The target is an RNase H type-1 domain-containing protein from Ceratobasidiaceae.

Target sequence (possibly a single domain): MVVTRSQARAAREAELKSNPQLVGRSTSSQPLRPQVPERPRESTLCWVDASSTRIAILIGQDYLTFTLKKGWQTKKRDINWAETVAFELLAHVLSSRGQVGVVKVSSDSHTALRAVAGSKVRVREIIESTQRLNVVVKGSGFTLKGVKVPTKGNMADPFTRGKRVDGYQRMADAIVVPEALAPFVVVE

Starting binder sequence: EYDDFDYEEYNALYEKLKSIFDEFAEYLGLSYEETSEIYYALFDSDDPEAADAAFDELFESVEYESYYENNEYMQSKAEEFAALYDKYLALQ

Predicted structure:
């Protein structure tokens, strides 16, 4: 059973009520975390995101979306798998464009960012997506560096919901969906 | 072929948990590495003891009283997270 902070707080409040001498003063003159100023938003060349119905990838002002086919999701192949596949699909486009250098990619998925960075991930289909991604990257002149962004700050999010965003255009790139992904995604 | 599992509800639950988790990580000033490891233990590890430990680590702090006494919003979010996380675990 997981003990929550609300549970711990309730127990502490009960103790304070039974012993009023324990009621502390309110002299919190130094705020602790998170008195960090609002952080600068990092702008990256690339962005990826997924919803339950679409995957979106962005390179600069160019976007491409993919429909997630009906029945794609399981308990293990979930939104985190789709987010990882977004990186895989992005890598194919970057490769076909001859991209070089370190490419920063914004994502709001902890799991996908871990997978792409080579950190431990347990789900087989996510590992397999990452393995295919690594083959593309090894054959290219670029590397990927994931950057965590909050969901509300992910520029790719509106595209996963089929929205148009002023100043963005659909990629003209011809992309071939990898055979392993064909059962699940269709380029839009 | 009919699937009783409500993926729409599950996805909404997970997204809300992720949003609250990210708010707490920012509020506590956790490094990316600390955040990533706590996240893995909570959501991906398939290890109930690790999940329990990670939950306690996220909410245990020398600043615990200061955070709760001075931030009603974060208090309500901690309570919300705890309830939703129990529901999330029940769906695994």
């Amino acid at each position: 059973m997981v003990v929550t902070r609300s549970q711990a707080r309730a127990a502490r409040e009960a103790e304070l009520k039974s012993n009023p001498q324990l009621v502390g003063r309110s002299t919190s003159s130094q705020p602790l975390r998170p008195q960090v100023p609002e952080r600068p938003r990092e702008s990256t060349l690339c962005w990826v995101d997924a919803s339950s119905t679409r995957i979106a990838i962005l390179i600069g002002q160019d976007y491409l979306t993919f429909t997630l086919k009906k029945g794609w999701q399981t308990k293990k192949r979930d939104i985190n798998w789709a987010e990882t596949v977004a990186f895989e699909l992005l890598a194919h486009v970057l490769s076909s464009r001859g991209q070089v250098g370190v490419v920063k990619v914004s994502s709001d998925s902890h799991t996908a960012l871990r997978a792409v960075a080579g950190s431990k991930v347990r789900v087989r289909e996510i590992i397999e997506s990452t393995q295919r991604l690594n083959v593309v990257v090894k054959g290219s002149g670029f590397t990927l560096k994931g950057v965590k962004v909050p969901t509300k700050g992910n520029m790719a999010d509106p595209f996963t919901r089929g929205k148009r965003v002023d100043g963005y255009q659909r990629m003209a790139d011809a992309i071939v969906v990898p055979e392993a992904l064909a059962p699940f995604v269709v380029v839009e | 072929e009919y699937d009783d599992f409500d993926y729409e509800e599950y996805n909404a639950l997970y997204e809300k948990l992720k949003s609250i988790f990210d708010e707490f990580a920012e509020y506590l000033g956790l490094s990316y590495e600390e955040t990533s490891e706590i996240y893995y233990a909570l959501f991906d590890s398939d290890d109930p003891e690790a999940a329990d430990a990670a939950f306690d680590e996220l909410f245990e702090s020398v600043e615990y009283e200061s955070y709760y006494e001075n931030n009603e919003y974060m208090q309500s979010k901690a309570e919300e997270f705890a309830a939703l996380y129990d529901k999330y675990l029940a769906l695994q």

Every structure and effect on binding described here comes from computation, not experiment.

## S66M

The S66M mutant is predicted to grip the target more loosely than the starting design. Neither side chain makes a lasting contact from this helix 3 position. The binder resettles, rearranging its contacts with target R122 and gaining a salt bridge to target R5, which leaves the decline unexplained. The starting design remains the current lead.

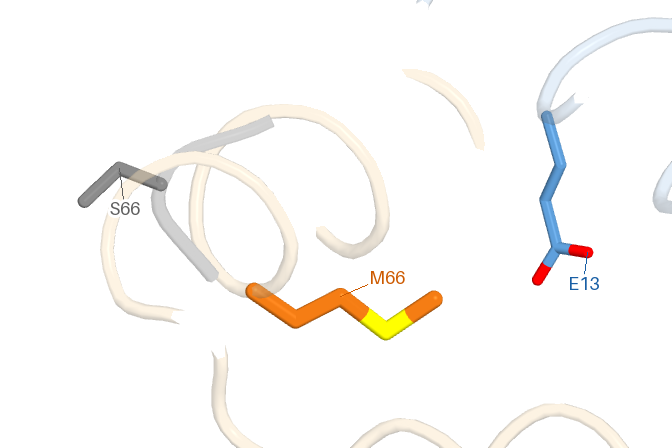
S66M near target E13, with the earlier binder overlaid on the new pose, the old side chain gray, the new one orange and the target blue. In every panel, a dashed line is a polar contact in that particular model; a bond that most other predictions lack is treated as absent in the text.

## L28I and F59I

The L28I/F59I complex is modelled as less tight than that of the current lead. In helix 1, I28 loses leucine's glancing contact with target R33, while I59 in helix 3 comes to rest against target R9. Binder L91 also loses its backbone hydrogen bond to target K75. Neither substitution can be blamed alone, and both are dropped.

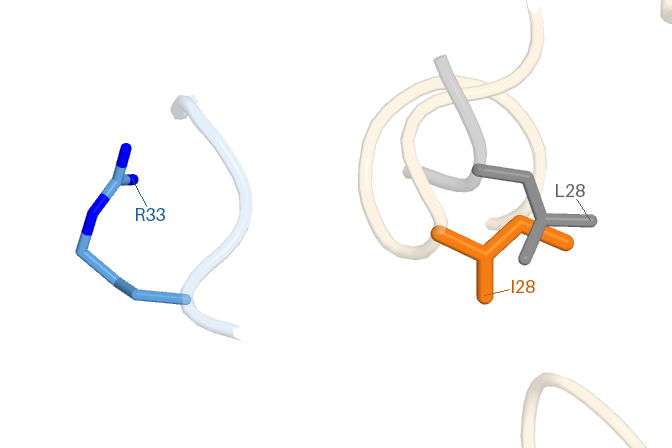
L28I beside target R33.

## L58W

Built from the current lead, L58W is expected to be the weaker binder. Neither leucine nor tryptophan engages the target, so the bulky indole may act by disturbing helix 3. The binder moves and loses the L91 bond to target K75, though it gains contacts with target E83, H110 and R122. Leucine stays.

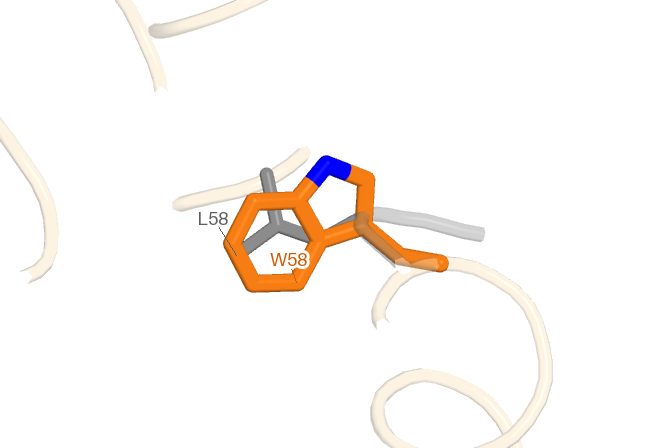
L58W, with no target residue near enough to draw.

## D52V and E65F

Together, D52V and E65F greatly weaken predicted binding. Two helix 3 carboxylates without stable partners become hydrophobic: V52 grazes target R5, and F65 lies against target R33. Backbone hydrogen bonds from binder S36 and L91 to target R114 and K75, respectively, disappear. Removing negative charge near arginines may contribute, and the pair is discarded.

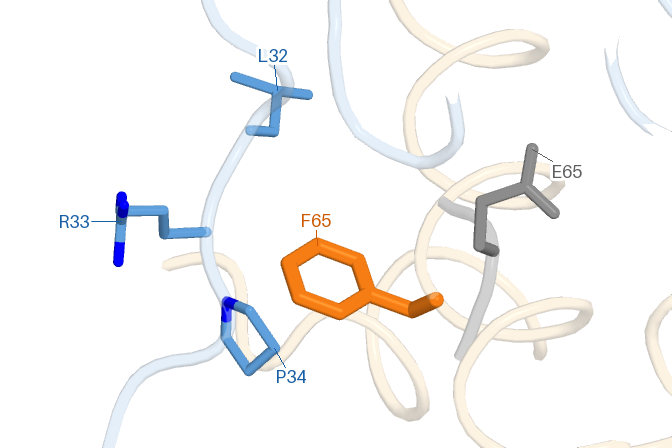
E65F with target L32, R33 and P34, the earlier binder overlaid on the new pose.

## L58D

With L58D, the complex is predicted to form far less readily. Aspartate, like leucine, finds no lasting target partner. Since tryptophan also fares poorly, leucine's size and hydrophobicity may support the binder's own fold, and it is retained.

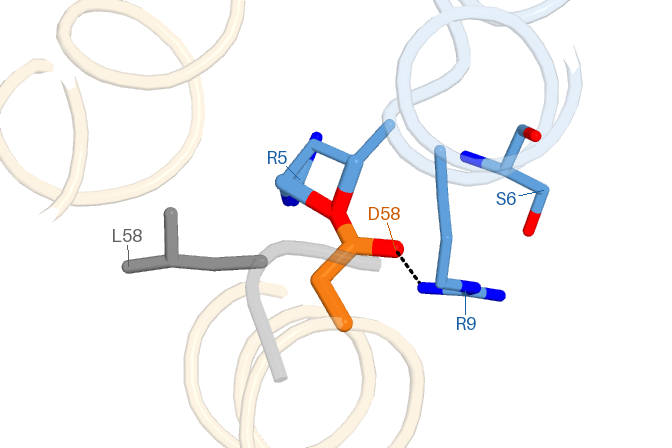
L58D with target R5, S6 and R9, the earlier binder overlaid on the new pose.

## E26V and E69D

The modelled grip of the E26V/E69D mutant loosens. Binder E26 in helix 1 forms a salt bridge with target R39, whereas uncharged valine only brushes target V36. D69 in helix 3 gains marginal contact with target P34, and the binder's L91 hydrogen bond is lost. The missing charge pair is a plausible but unisolated cause. Neither substitution is kept.

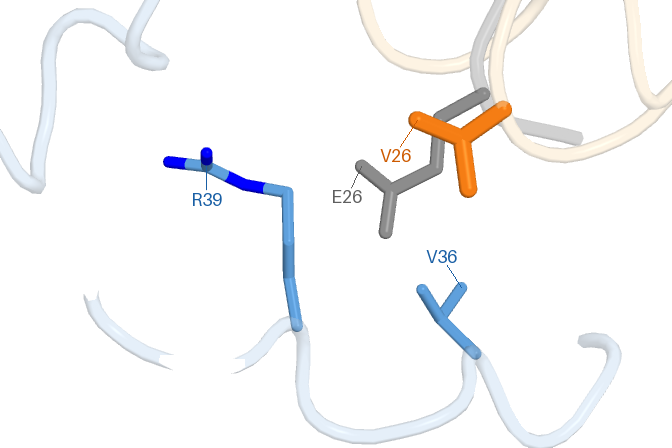
E26V beside target V36 and R39.

## E60Y and S66A

The E60Y/S66A complex is computed to hold less tightly than the current lead's. Neither original helix 3 residue engages the target. A66 also stays clear, but Y60 settles against target R12 and L16. The binder gains contacts with target R5 and R9 while losing its L91 bond to target K75. The added contacts apparently do not compensate, and the current lead stands.

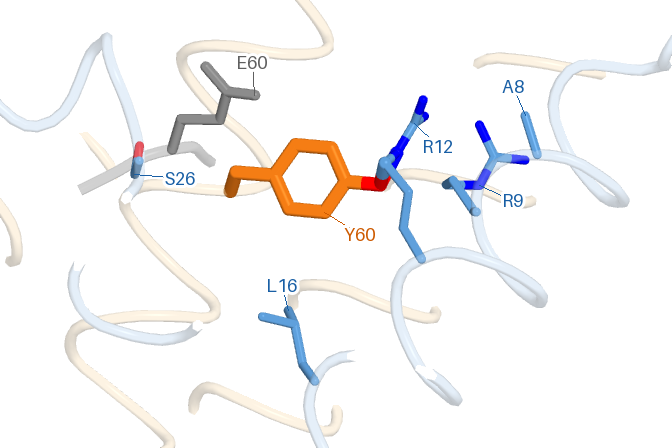
E60Y near target R9, R12 and L16, the earlier binder overlaid on the new pose.

## Y10F and F59L

The Y10F/F59L mutant is predicted to be a much weaker binder than the current lead. Y10 in helix 1 originally skims target Q73 and D78, and phenylalanine removes its hydroxyl; binder F59 has no stable partner. The mutant cannot be placed reliably on the target, so its contacts are unknown. It is set aside.

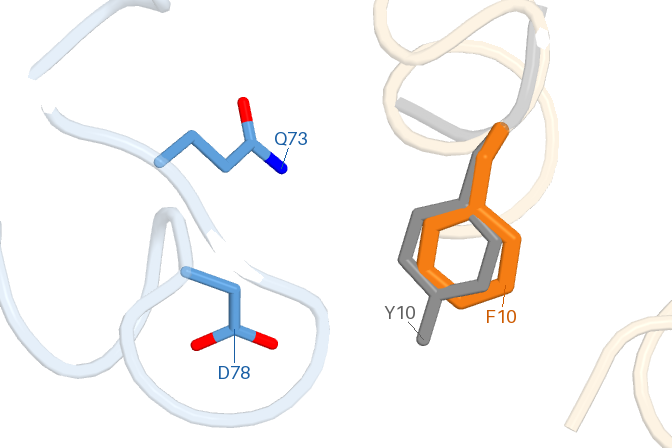
Y10F near target Q73 and D78, the mutant overlaid on the earlier pose.

## Y64A and Q92E

The computed effect of Y64A with Q92E is to weaken binding sharply, and no dependable binding mode emerges. Y64 in helix 3 has no persistent target contact, and the binder's terminal Q92 only grazes target K75. These sparse contacts do not explain the loss. Both substitutions are dropped.

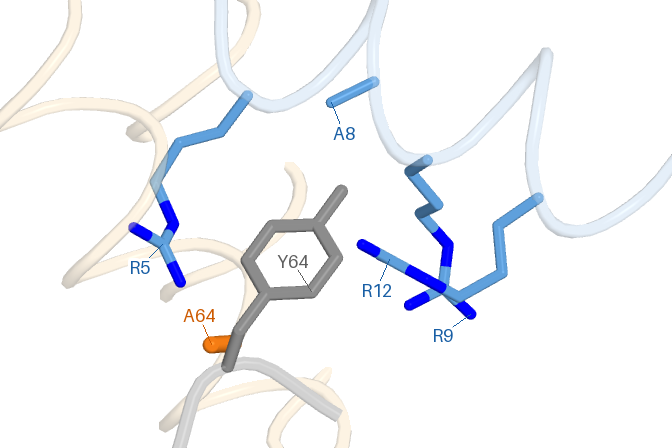
Y64A near target R5, A8, R9 and R12, the mutant overlaid on the earlier pose.

## Y7S

With Y7S, the complex is expected to form much less readily. The helix 1 tyrosine lies across target Q73, T74 and K75, and the small serine keeps none of these contacts. Binder Y10 gains a hydrogen bond to target D78, but this appears a poor exchange for the ring's broad surface. Serine is rejected.

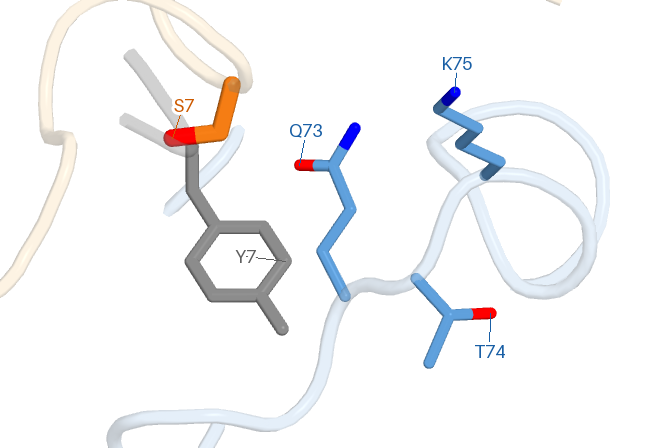
Y7S beside target Q73, T74 and K75.

## F59L

The predicted grip of the F59L single mutant loosens. Neither residue holds the target directly, but the binder shifts and loses its L91 hydrogen bond. The decline is smaller than for Y10F/F59L, suggesting that Y10F adds to that pair's loss. F59 stays.

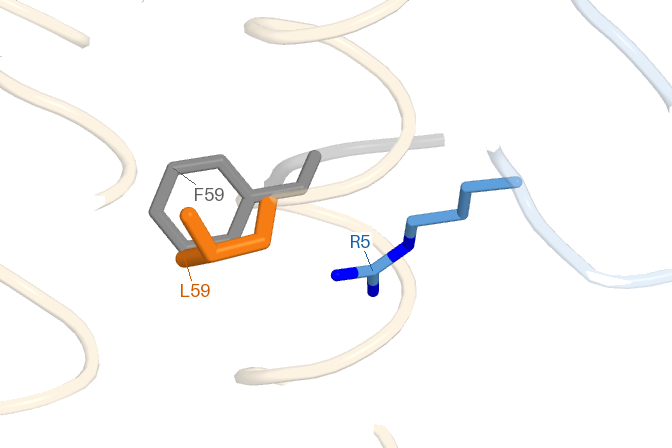
F59L near target R5, the earlier binder overlaid on the new pose.

## D44Y

The D44Y complex is modelled as far less tight than the current lead's. D44 in helix 2 hydrogen-bonds to target T111 and makes a backbone hydrogen bond with target R122. The mutant has no reliable placement, perhaps because a large neutral ring fits poorly where a short carboxylate sits. Aspartate is retained.

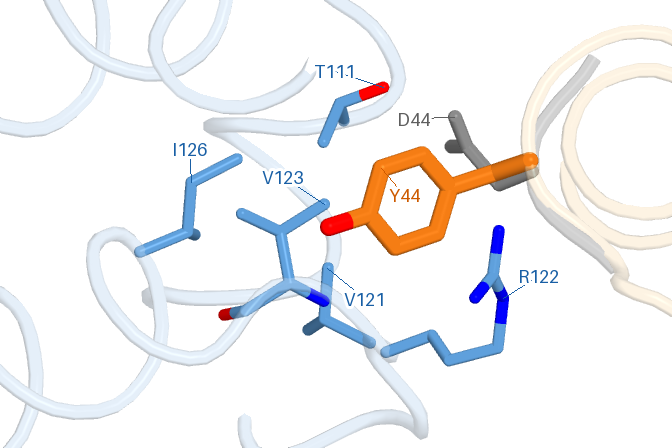
D44Y near target T111, R122 and I126, the mutant overlaid on the earlier pose.

## Y10W and E65F

Derived from the current lead, Y10W/E65F is expected to be much the weaker binder. Larger aromatics replace Y10, which lightly contacts target Q73 and D78, and the unengaged E65. No trustworthy complex results. Both mutants altering binder Y10 behave this way, hinting that the tyrosine matters, although neither isolates it. The current lead is unchanged.

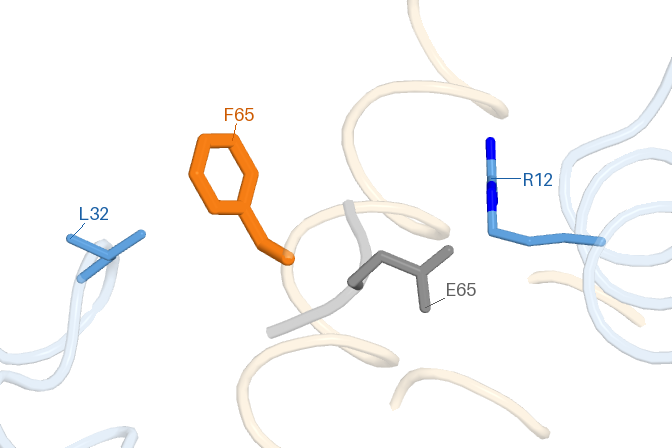
E65F near target R12 and L32, the mutant overlaid on the earlier pose.

## Y7F

Y7F strengthens predicted binding. In a shifted arrangement, phenylalanine still lies against target Q73 and T74, though no longer against K75. Taken with Y7S, this suggests that the target loop favors an aromatic ring and has no need of the hydroxyl. The Y7F mutant becomes the current lead.

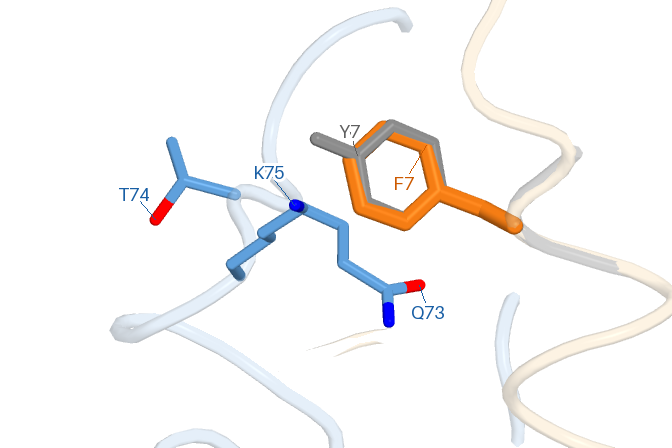
Y7F beside target Q73, T74 and K75, the earlier binder overlaid on the new pose.

## E65F

With E65F added to the current lead, the modelled complex forms less readily. Glutamate's faint contact with target R12 gives way to a ring resting on target P31 and R33. As the binder moves, its K18 loses a hydrogen bond to the target D108 backbone, and its Y39 leaves target T111. These losses may outweigh gains at target L32 and H110 and a bond from binder D44 to target T111. The mutant is not kept.

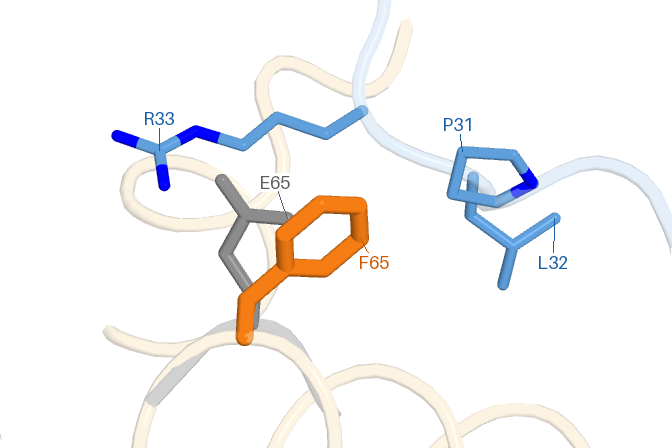
E65F beside target P31, L32 and R33, the earlier binder overlaid on the new pose.

## Y68E

The computed grip of the Y68E mutant neither tightens nor loosens appreciably. Neither residue engages the target from this helix 3 position. Binder F55 and D86 gain contacts with target R5, possibly offsetting a lost salt bridge between binder D46 and target R122. The Y7F mutant remains the current lead.

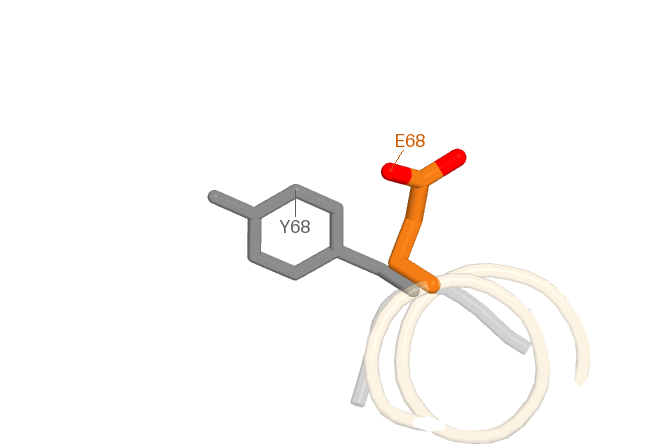
Y68E, the earlier binder overlaid on the new pose, with no target residue near enough to draw.

## T35A

The T35A complex is predicted to hold more tightly than the current lead's. Threonine and alanine alike only graze target H110 from helix 2, so the benefit is probably indirect, perhaps reflecting alanine's small size or helix preference. Binder Y32 now meets target H110, and binder D44 hydrogen-bonds to target T111, although binder K18 and D22 lose bonds to target D108 and H110, respectively. T35A joins Y7F in the current lead.

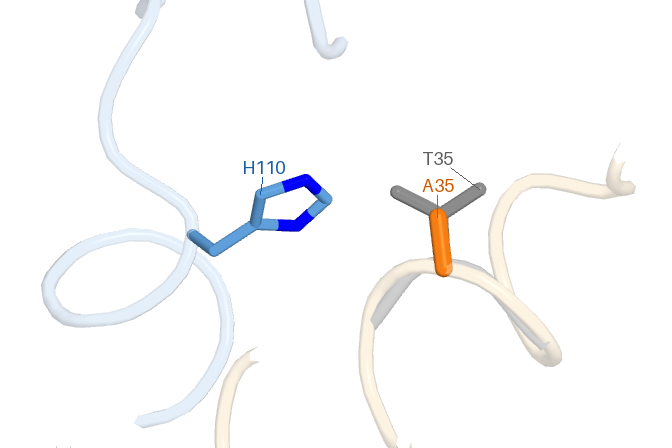
T35A beside target H110, the earlier binder overlaid on the new pose.

## Y39H and E65F

Built from the current lead, Y39H/E65F is expected to be the stronger binder. In helix 2, H39 keeps tyrosine's contact with target H110 and adds a hydrogen bond to target R114, which loses its salt bridge with binder E37. F65 rests on target P31 and R33, where glutamate had no stable contact, and binder K18 gains salt bridges to target E83 and D108.

A compact polar ring may suit position 39, but Y39H is never tested alone and E65F now sits in a different background, so neither earns sole credit. Both are carried forward.

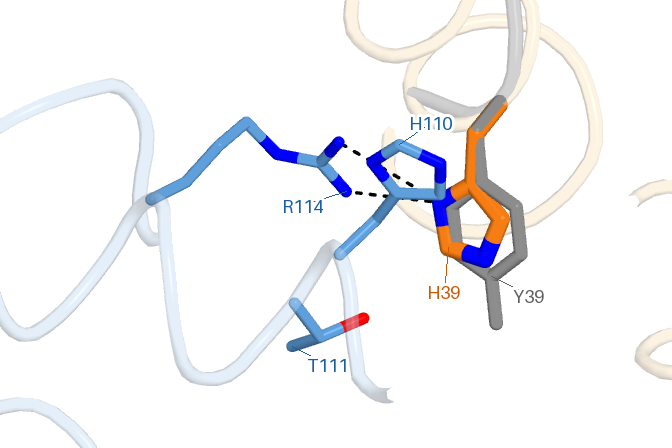
Y39H beside target H110, T111 and R114.

## Final design

The best design carries Y7F, T35A, Y39H and E65F. It is predicted to bind far better than the starting design, with a confidently modelled interface.

Final binder sequence: EYDDFDFEEYNALYEKLKSIFDEFAEYLGLSYEEASEIHYALFDSDDPEAADAAFDELFESVEYFSYYENNEYMQSKAEEFAALYDKYLALQ

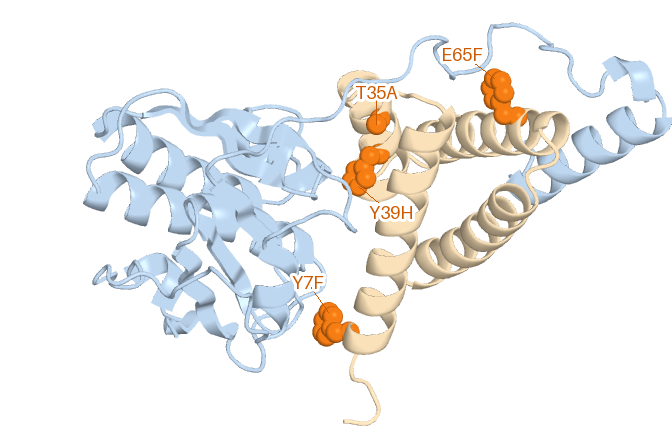
The final complex, with the target pale blue, the binder pale orange and substituted side chains as orange spheres.

## What the predictions favor

On binder helix 1, the predictions favor aromatic rings: F7 against target Q73–K75, Y14 against target I79 and N80, and F21 against target H110. Complementary charges accompany them, with binder K18 pairing with target E83 and D108, and binder D22 and E23 with target K148 and K152.

On helix 2, they favor a small alanine at 35, hydrogen-bonding residues at 36 and 39 facing target R114, and aspartates at 44 and 46 serving target T111, R114 and R122. Helix 3 contributes acids at 52 and 69 for target R5 and R33, alongside aromatics at 55, 64, 65 and 67, although F65 accompanies a gain only with A35 and H39 present.

The predictions disfavor serine at binder position 7, tyrosine at 44, and the tested replacements of L58 and F59, despite their lack of stable target contacts. Paired substitutions also suggest caution at binder Y10, E26 and Y64, and against assuming that extra hydrophobic contact improves predicted binding.